Designing a minibinder against an archaeal SCP2 domain

The target is an SCP2 sterol-binding domain-containing protein from a Candidatus Helarchaeota archaeon. Its site is mostly helical, drawing on both ends of the chain.

Target sequence: MNLKEKMQIKALFYYVGRGLEVVSRSNEEFQETFETLDGIFQWHVGEVSMYLEAKEGIFDVHYDATHDEPDVTFTVEDIAIAKDILMGKMEGTAAYMSGDLGIAGDIQMGVKFAEVSGILVEELADLLS

Starting binder, 63 residues: MKKKLSKEQIIEIIAEGIEILAKDEDITAEEVLDYLIDNGIFINMPKERLETLKRVVEQILKQ

Predicted complex (target, then binder):
């Protein structure tokens, strides 16, 4: 993983993660939609890691960190695919079905997370594209 | 679909991320932005919006 790829993934993690933190605290419709998605969601893309804590529709994100006991672990080995997912060019559920996104742990929770987080990714993609 | 974040909020989130990365890698925020542009993250961003982002990043770094 070269420096540009590493910085791009870190930036995308921050954008999506911080976006989730902000929206989850300021938007009641978002909170109601995602209030049943409690858990620890670990992400690995090459050398870059972060995990999200979700409780009652509120998200808290920990960058460059690995949780000891995550409920779900997402792994993407292909950096181009990771960028497509995080930029909203590829749906996370589609990537899982194709084998490009690994989901370990509670698979149903992982698929649900990918579905609900895609809403915010689409908003960020409007600016990024 | 209804927007959850304003364009201004999104720009600020991006600028904060660029500042954090610049500190983490011990390079300038402009260098971070250039890396992100070169590899297609901002490939479709209108020139005017990109210039706004650069100004916000510079303002944040002045503090």

All structures and binding effects here are computed, not measured. Each variant alters the binder and is compared with the parent, the best design so far.

Do p.Lys4Leu and p.Ile41Leu help, hurt or leave binding alone? They are predicted to help. In the binder's opening loop, Leu4 gives up lysine's salt bridge to target Glu29 but gains nonpolar contact with target Ile119 and Leu120, a plausible benefit. Loop residue Leu41 touches less than isoleucine did, keeping only target Met87. This variant becomes the parent.

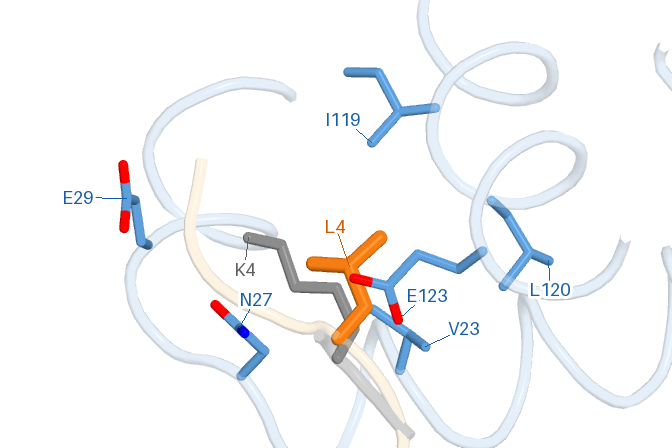
The p.Lys4Leu change near target Val23, Glu29, Ile119 and Leu120, with the old side chain gray, the new one orange and target residues blue. These views use one predicted model apiece and draw its polar contacts as dashes; the text goes by what most predictions agree on, which may be fewer bonds.

How do p.Leu5Val and p.Glu25Ser affect binding? Unfavourably: predicted binding suffers. The shorter Val5 reaches target Leu127 but loses Val22 and Leu120, perhaps filling this nonpolar patch less well. Position 25, in the first helix, only grazes the target before and after. The parent stays.

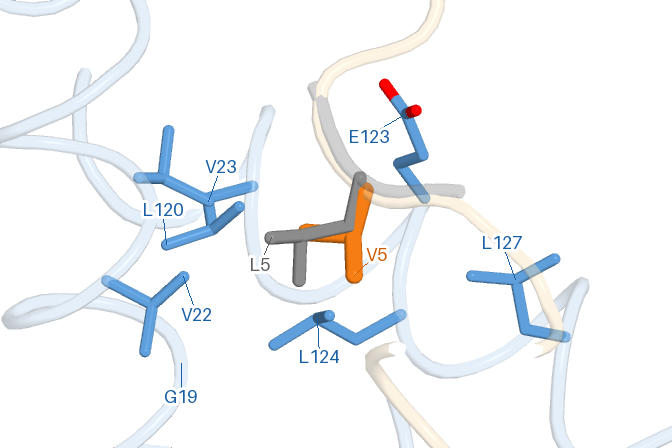
The p.Leu5Val change near target Val22, Val23, Leu120 and Leu127.

If built, would a variant with p.Ile10Ala, p.Leu21Ile and p.Ile27Met beat the parent? By prediction, yes. In the first helix, Ala10 trades target Leu124 for Tyr15 while keeping Leu127. Ile21 and loop residue Met27 both settle against target Met7, suggesting better nonpolar cover there. Binder Lys7 also gains a hydrogen bond to the target's Ser129 backbone, and binder Glu25 a salt bridge to target Lys6. All three changes carry forward.

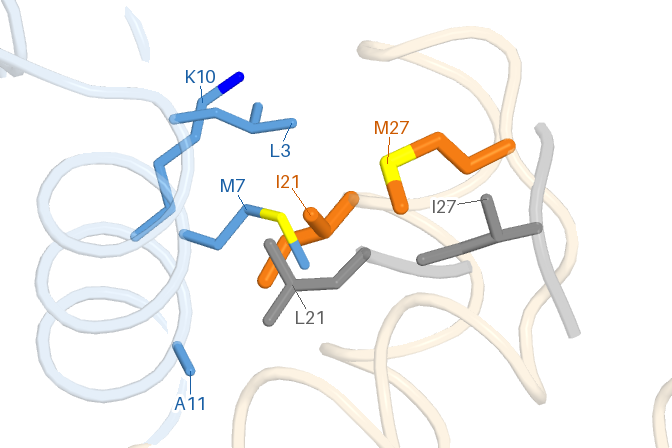
The p.Leu21Ile and p.Ile27Met changes near target Met7, Lys10 and Ala11.

Does a variant with p.Ala10Thr and p.Tyr35Phe lose affinity? Yes, the predicted loss is large. Thr10 keeps alanine's partners, and second-helix Phe35 keeps target Leu3, Lys4 and Met7, so their own contacts explain little. Binder Lys7 and Glu16 lose hydrogen bonds to target Ser129 and Tyr14, possibly because branched threonine shifts the first helix. Neither change is kept.

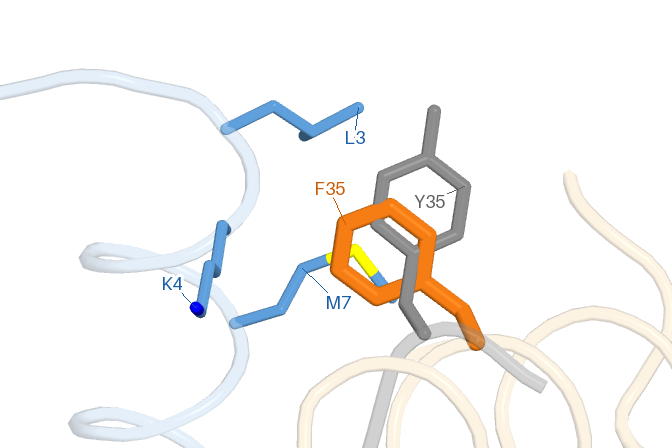
The p.Tyr35Phe change near target Leu3, Lys4 and Met7.

Is the effect of p.Glu16Asp, p.Ile20Arg and p.Arg49Lys positive, negative or null? Strongly negative, as modelled. In the first helix, the shorter Asp16 loses glutamate's hydrogen bond and packing with target Tyr14, while Arg20 keeps Tyr14 and adds Tyr63. In the third helix, Arg49 bonds to the target backbone at Leu127 and Ser129; lysine, lacking arginine's broad donor group, holds only Ser129. The parent stands.

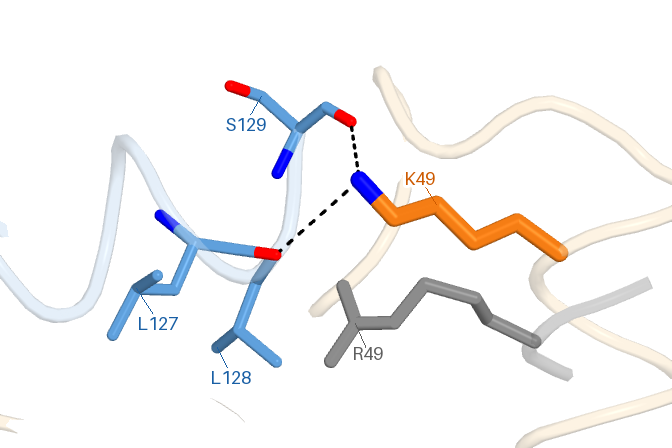
The p.Arg49Lys change near target Leu127, Leu128 and Ser129.

Are p.Ala10Pro, p.Glu25Arg and p.Val32Ile together enhancing, neutral or detrimental? They are computed to be highly detrimental. Arg25 replaces salt bridges to target Lys6 and Lys10 with a positive charge beside Lys10, which probably repels. Pro10 loses target Tyr15 and may distort its helix, while second-helix Ile32 merely brushes target Met7, where valine rested. All are dropped.

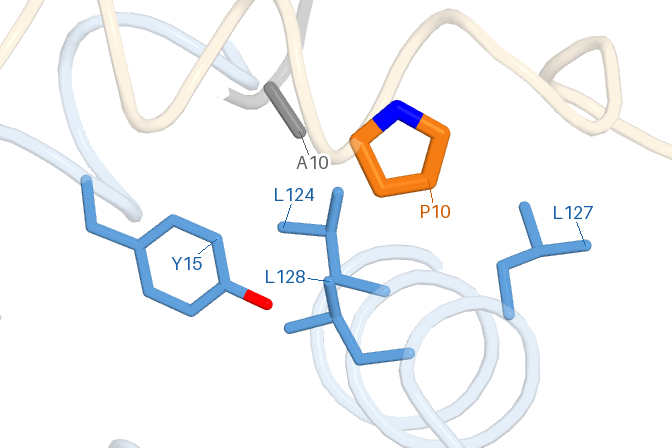
The p.Ala10Pro change near target Tyr15, Leu124 and Leu127.

Do p.Ala10Leu, p.Glu25Lys and p.Asn44Phe help, hurt or make no difference? They hurt badly in the prediction, which cannot place the binder reliably. With no new contacts to read, one can only suspect that Lys25 repels the target lysines that glutamate paired with, or that Leu10 crowds target Tyr15 and Leu127. Phe44 replaces a loop residue touching target Ser129. The parent remains.

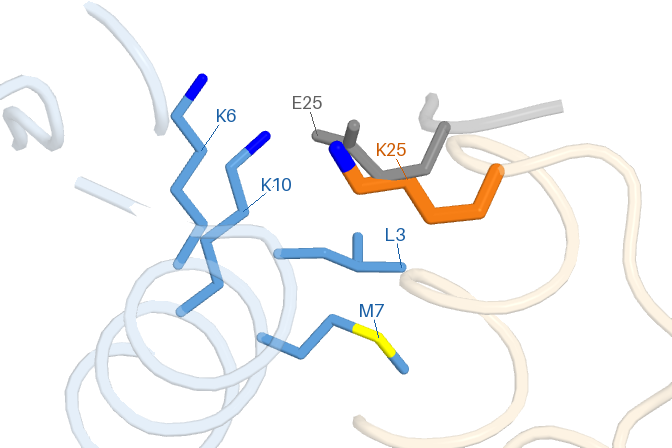
The p.Glu25Lys change with target Lys6, Met7 and Lys10.

What do p.Leu4Ser, p.Leu36Phe and p.Leu41Trp do to binding? Predicted binding suffers greatly. Ser4 loses target Leu120 but hydrogen-bonds to Asn27 and Glu123. In the second helix, Phe36 retains target Met7, Gln8 and Ala11, while Trp41 trades Leu12 and Met87 for Ala11. The two rings may crowd this surface, since binder Asn39 also leaves target Gln8. None is adopted.

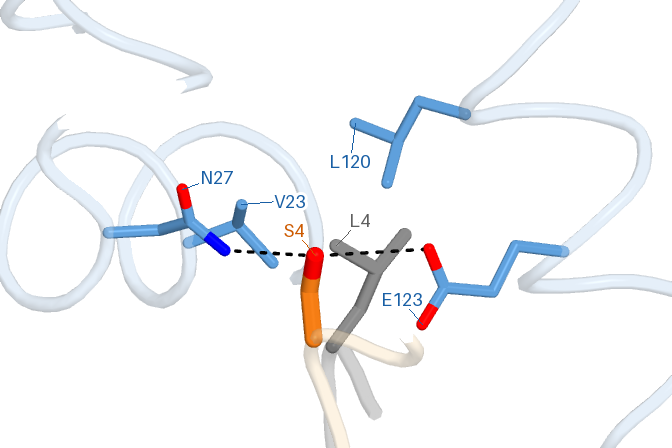
The p.Leu4Ser change near target Val23, Asn27, Leu120 and Glu123.

Would a variant with p.Glu25Asp and p.Arg49Tyr outdo the parent? Probably not; it is predicted to fall short. Asp25 keeps the salt bridge to target Lys10 but loses Lys6, as might be expected of a shorter acid. Tyr49 finds no lasting partner, forfeiting arginine's bonds to the target backbone. The parent is retained.

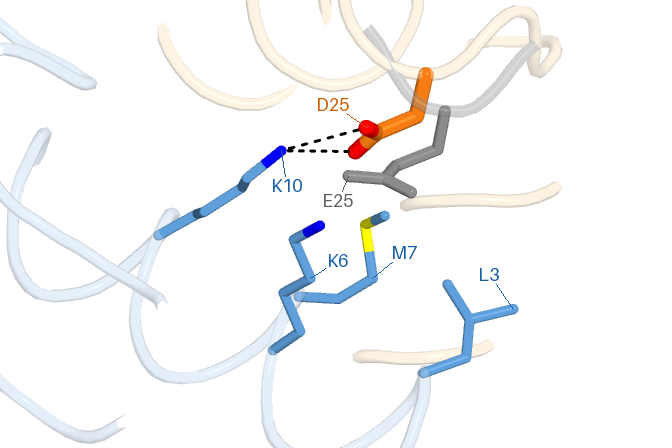
The p.Glu25Asp change near target Lys6, Met7 and Lys10.

Is affinity lost with p.Leu4Phe, p.Gly17Phe and p.Asn44His? Yes, predicted affinity falls sharply. Phe4 adds target Asn27 and Phe30, and His44 still touches Ser129. In the first helix, Gly17 only skims target Tyr14, whereas Phe17 presses on Ala11, Tyr14 and Tyr15. That bulk may wedge the helix away, as binder Lys7 and Ala10 lose target Ser129 and Tyr15, respectively. The variant is discarded.

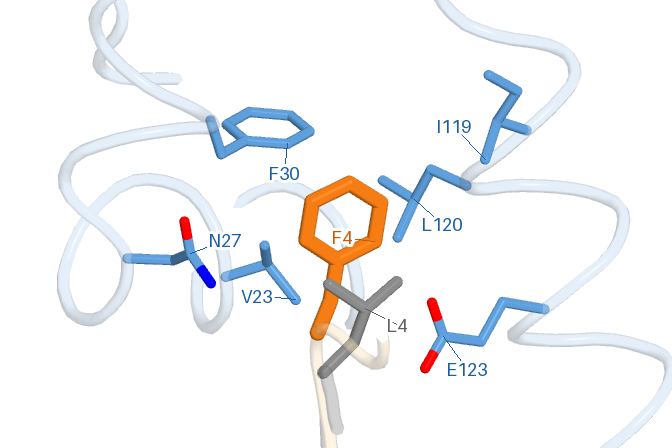
The p.Leu4Phe change near target Val23, Asn27, Phe30 and Leu120.

Do p.Glu25Trp, p.Tyr35Asp and p.Pro46Asn have a positive, negative or null effect? The computed effect is strongly negative. Trp25 lies against target Leu3, Lys6 and Met7 but cannot form glutamate's salt bridges, a likely cost. Asp35 gains a salt bridge to target Lys4 while losing Leu3, and loop residue Asn46 lets go of target Ser129. The parent is unchanged.

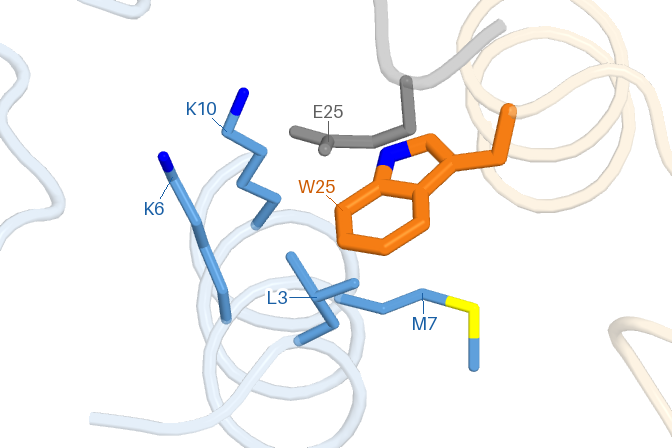
The p.Glu25Trp change near target Leu3, Lys6, Met7 and Lys10.

Are p.Leu4Gln and p.Met27Tyr enhancing, neutral or detrimental? They are predicted to be about neutral. Gln4 loses target Leu120 but keeps Val23 and hydrogen-bonds to Glu123, so polar contact may offset lost packing. Tyr27 retains target Met7 and adds Leu3. The parent keeps its place.

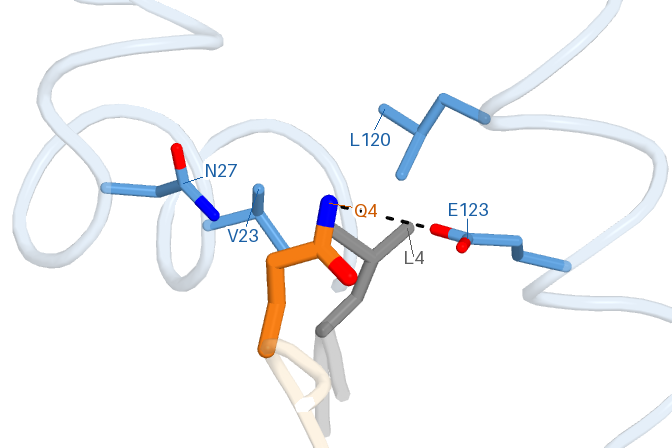
The p.Leu4Gln change near target Val23, Asn27, Leu120 and Glu123.

Do p.Asn39Trp and p.Pro46Thr help, hurt or leave things even? Predicted binding is much the same. In the second helix, Trp39 gives up asparagine's hydrogen bond to target Gln8 but adds packing against Met7, while Thr46 loses target Ser129. Neither lost contact appears essential, and the parent stays.

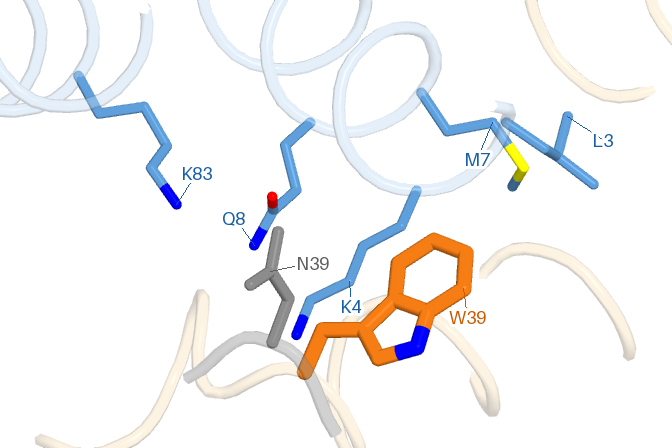
The p.Asn39Trp change near target Lys4, Met7 and Gln8.

How does binding respond to p.Met1His and p.Pro46Gln? Unfavourably, by prediction. His1 loses methionine's faint touch on target Glu123, and Gln46 leaves target Ser129. These small losses explain little, although binder Lys7 and Asn44 also release Ser129. Both changes are dropped.

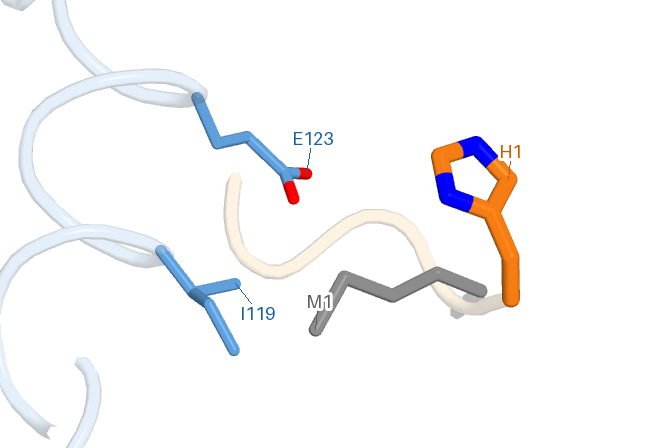
The p.Met1His change near target Ile119 and Glu123.

Would p.Ala10Ile with p.Arg49Glu bind better than the parent? Probably not; the modelled binding is weaker. Restoring Ile10 regains target Leu124 at the expense of Tyr15. Glu49 cannot donate hydrogen bonds to backbone oxygens as arginine can, and it makes no stable target contact. The parent holds.

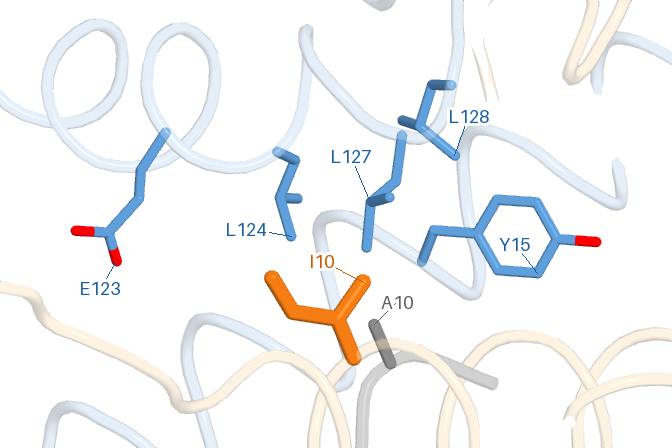
The p.Ala10Ile change near target Tyr15, Leu124 and Leu127.

Does a variant with p.Tyr35Ile and p.Asn39Ala lose affinity? No, it is predicted to gain. Ile35 drops target Leu3 but keeps Lys4 and Met7. Ala39 still meets target Lys4 and Gln8, without the hydrogen bond. The smaller side chains may let the second helix sit better, since binder Asp38 recovers the salt bridge to target Lys4 that it made in the starting design. This is the new parent.

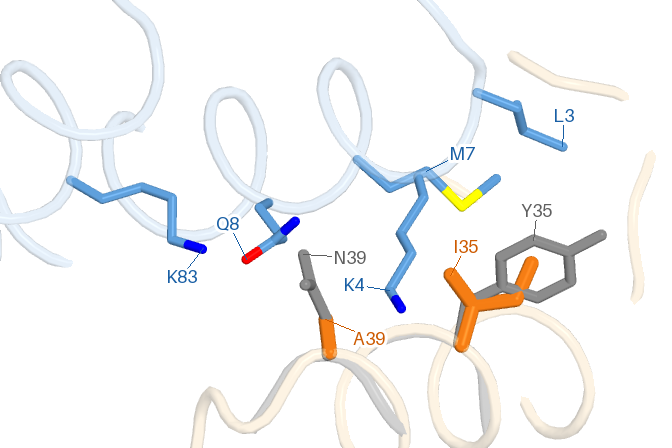
The p.Tyr35Ile and p.Asn39Ala changes near target Lys4, Met7 and Gln8.

Is the effect of p.Met1Asn, p.Asp24Gln and p.Asn44Asp positive, negative or null? It is computed to be positive. In the first helix, Asp24 sits near the like charge of target Asp64, whereas neutral Gln24 hydrogen-bonds to both Asp64 and Lys10. This is the likeliest benefit, though it is not tested alone. Asn1 has no settled contact, and Asp44 still touches target Ser129. All three carry forward.

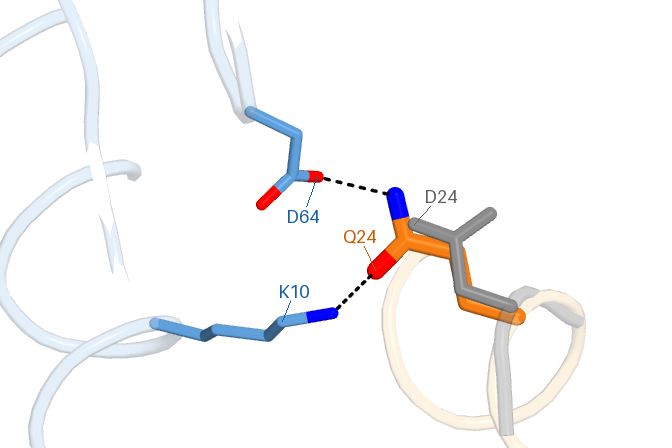
The p.Asp24Gln change near target Lys10 and Asp64.

Are p.Lys2Asn, p.Ile43Asp and p.Pro46Ser enhancing, neutral or detrimental? Roughly neutral, as predicted. Loop positions 2 and 43 have no persistent target partner before or after, and Ser46 only grazes target Ser129, as proline does. The interface seems indifferent, and the parent remains.

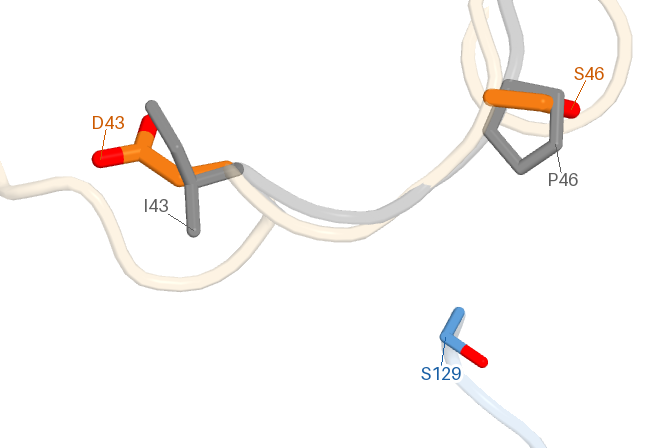
The p.Ile43Asp and p.Pro46Ser changes with target Ser129.

Do p.Leu5Asn, p.Ile14Val and p.Pro46Asp help, hurt or do neither? They are predicted to hurt. Polar Asn5 abandons target Val22, Val23 and Leu124, a patch that probably suits leucine, and neighbouring binder Leu4 loses its packing too. In the first helix, the smaller Val14 keeps target Tyr15 and Leu128 but loses Ala11. Asp46 drifts off target Ser129. None is kept.

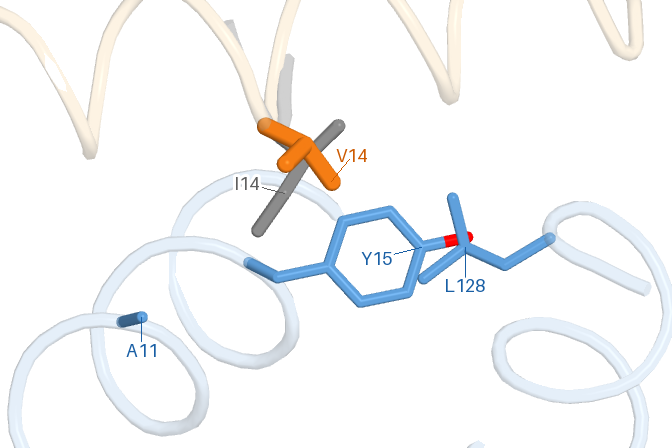
The p.Ile14Val change near target Ala11, Tyr15 and Leu128.

The best design overall is the parent formed by p.Met1Asn, p.Asp24Gln and p.Asn44Asp, which also inherits Leu4, Ala10, Ile21, Met27, Ile35, Ala39 and Leu41. It is predicted to bind far better than the starting binder, and its interface is modelled with confidence.

Final sequence: NKKLLSKEQAIEIIAEGIEIIAKQEDMTAEEVLDILIDAGLFIDMPKERLETLKRVVEQILKQ

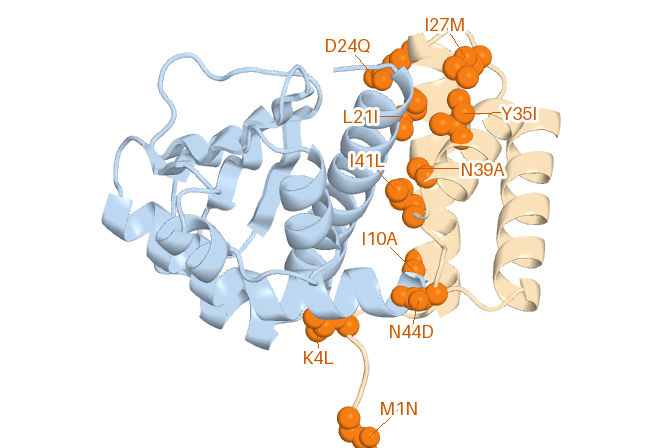
The whole final complex, with the target pale blue, the binder pale orange and side chains that differ from the start as orange spheres.

Because every variant combines changes, the lessons for single positions are inferences. The predictions favour a nonpolar core of modest side chains: binder Leu5 on target Val22, Val23 and Leu124, Ala10 and Ile14 against target Tyr15, and Ile21, Met27, Val32, Ile35 and Leu36 around target Met7. Around that core, they favour binder Glu25 between target Lys6 and Lys10, neutral Gln24 beside target Asp64, Glu16 on target Tyr14, Asp38 by target Lys4, and Lys7 and Arg49 bonding to the backbone at the target's C-terminus.

The predictions argue against a positive charge at binder position 25, replacing Arg49, shortening Leu5 or making it polar, and enlarging Ala10. Aromatic bulk at 17, 36 and 41 is also suspect, even where it adds contacts. Binder positions 2, 27, 39, 43 and 46 appear to leave more freedom.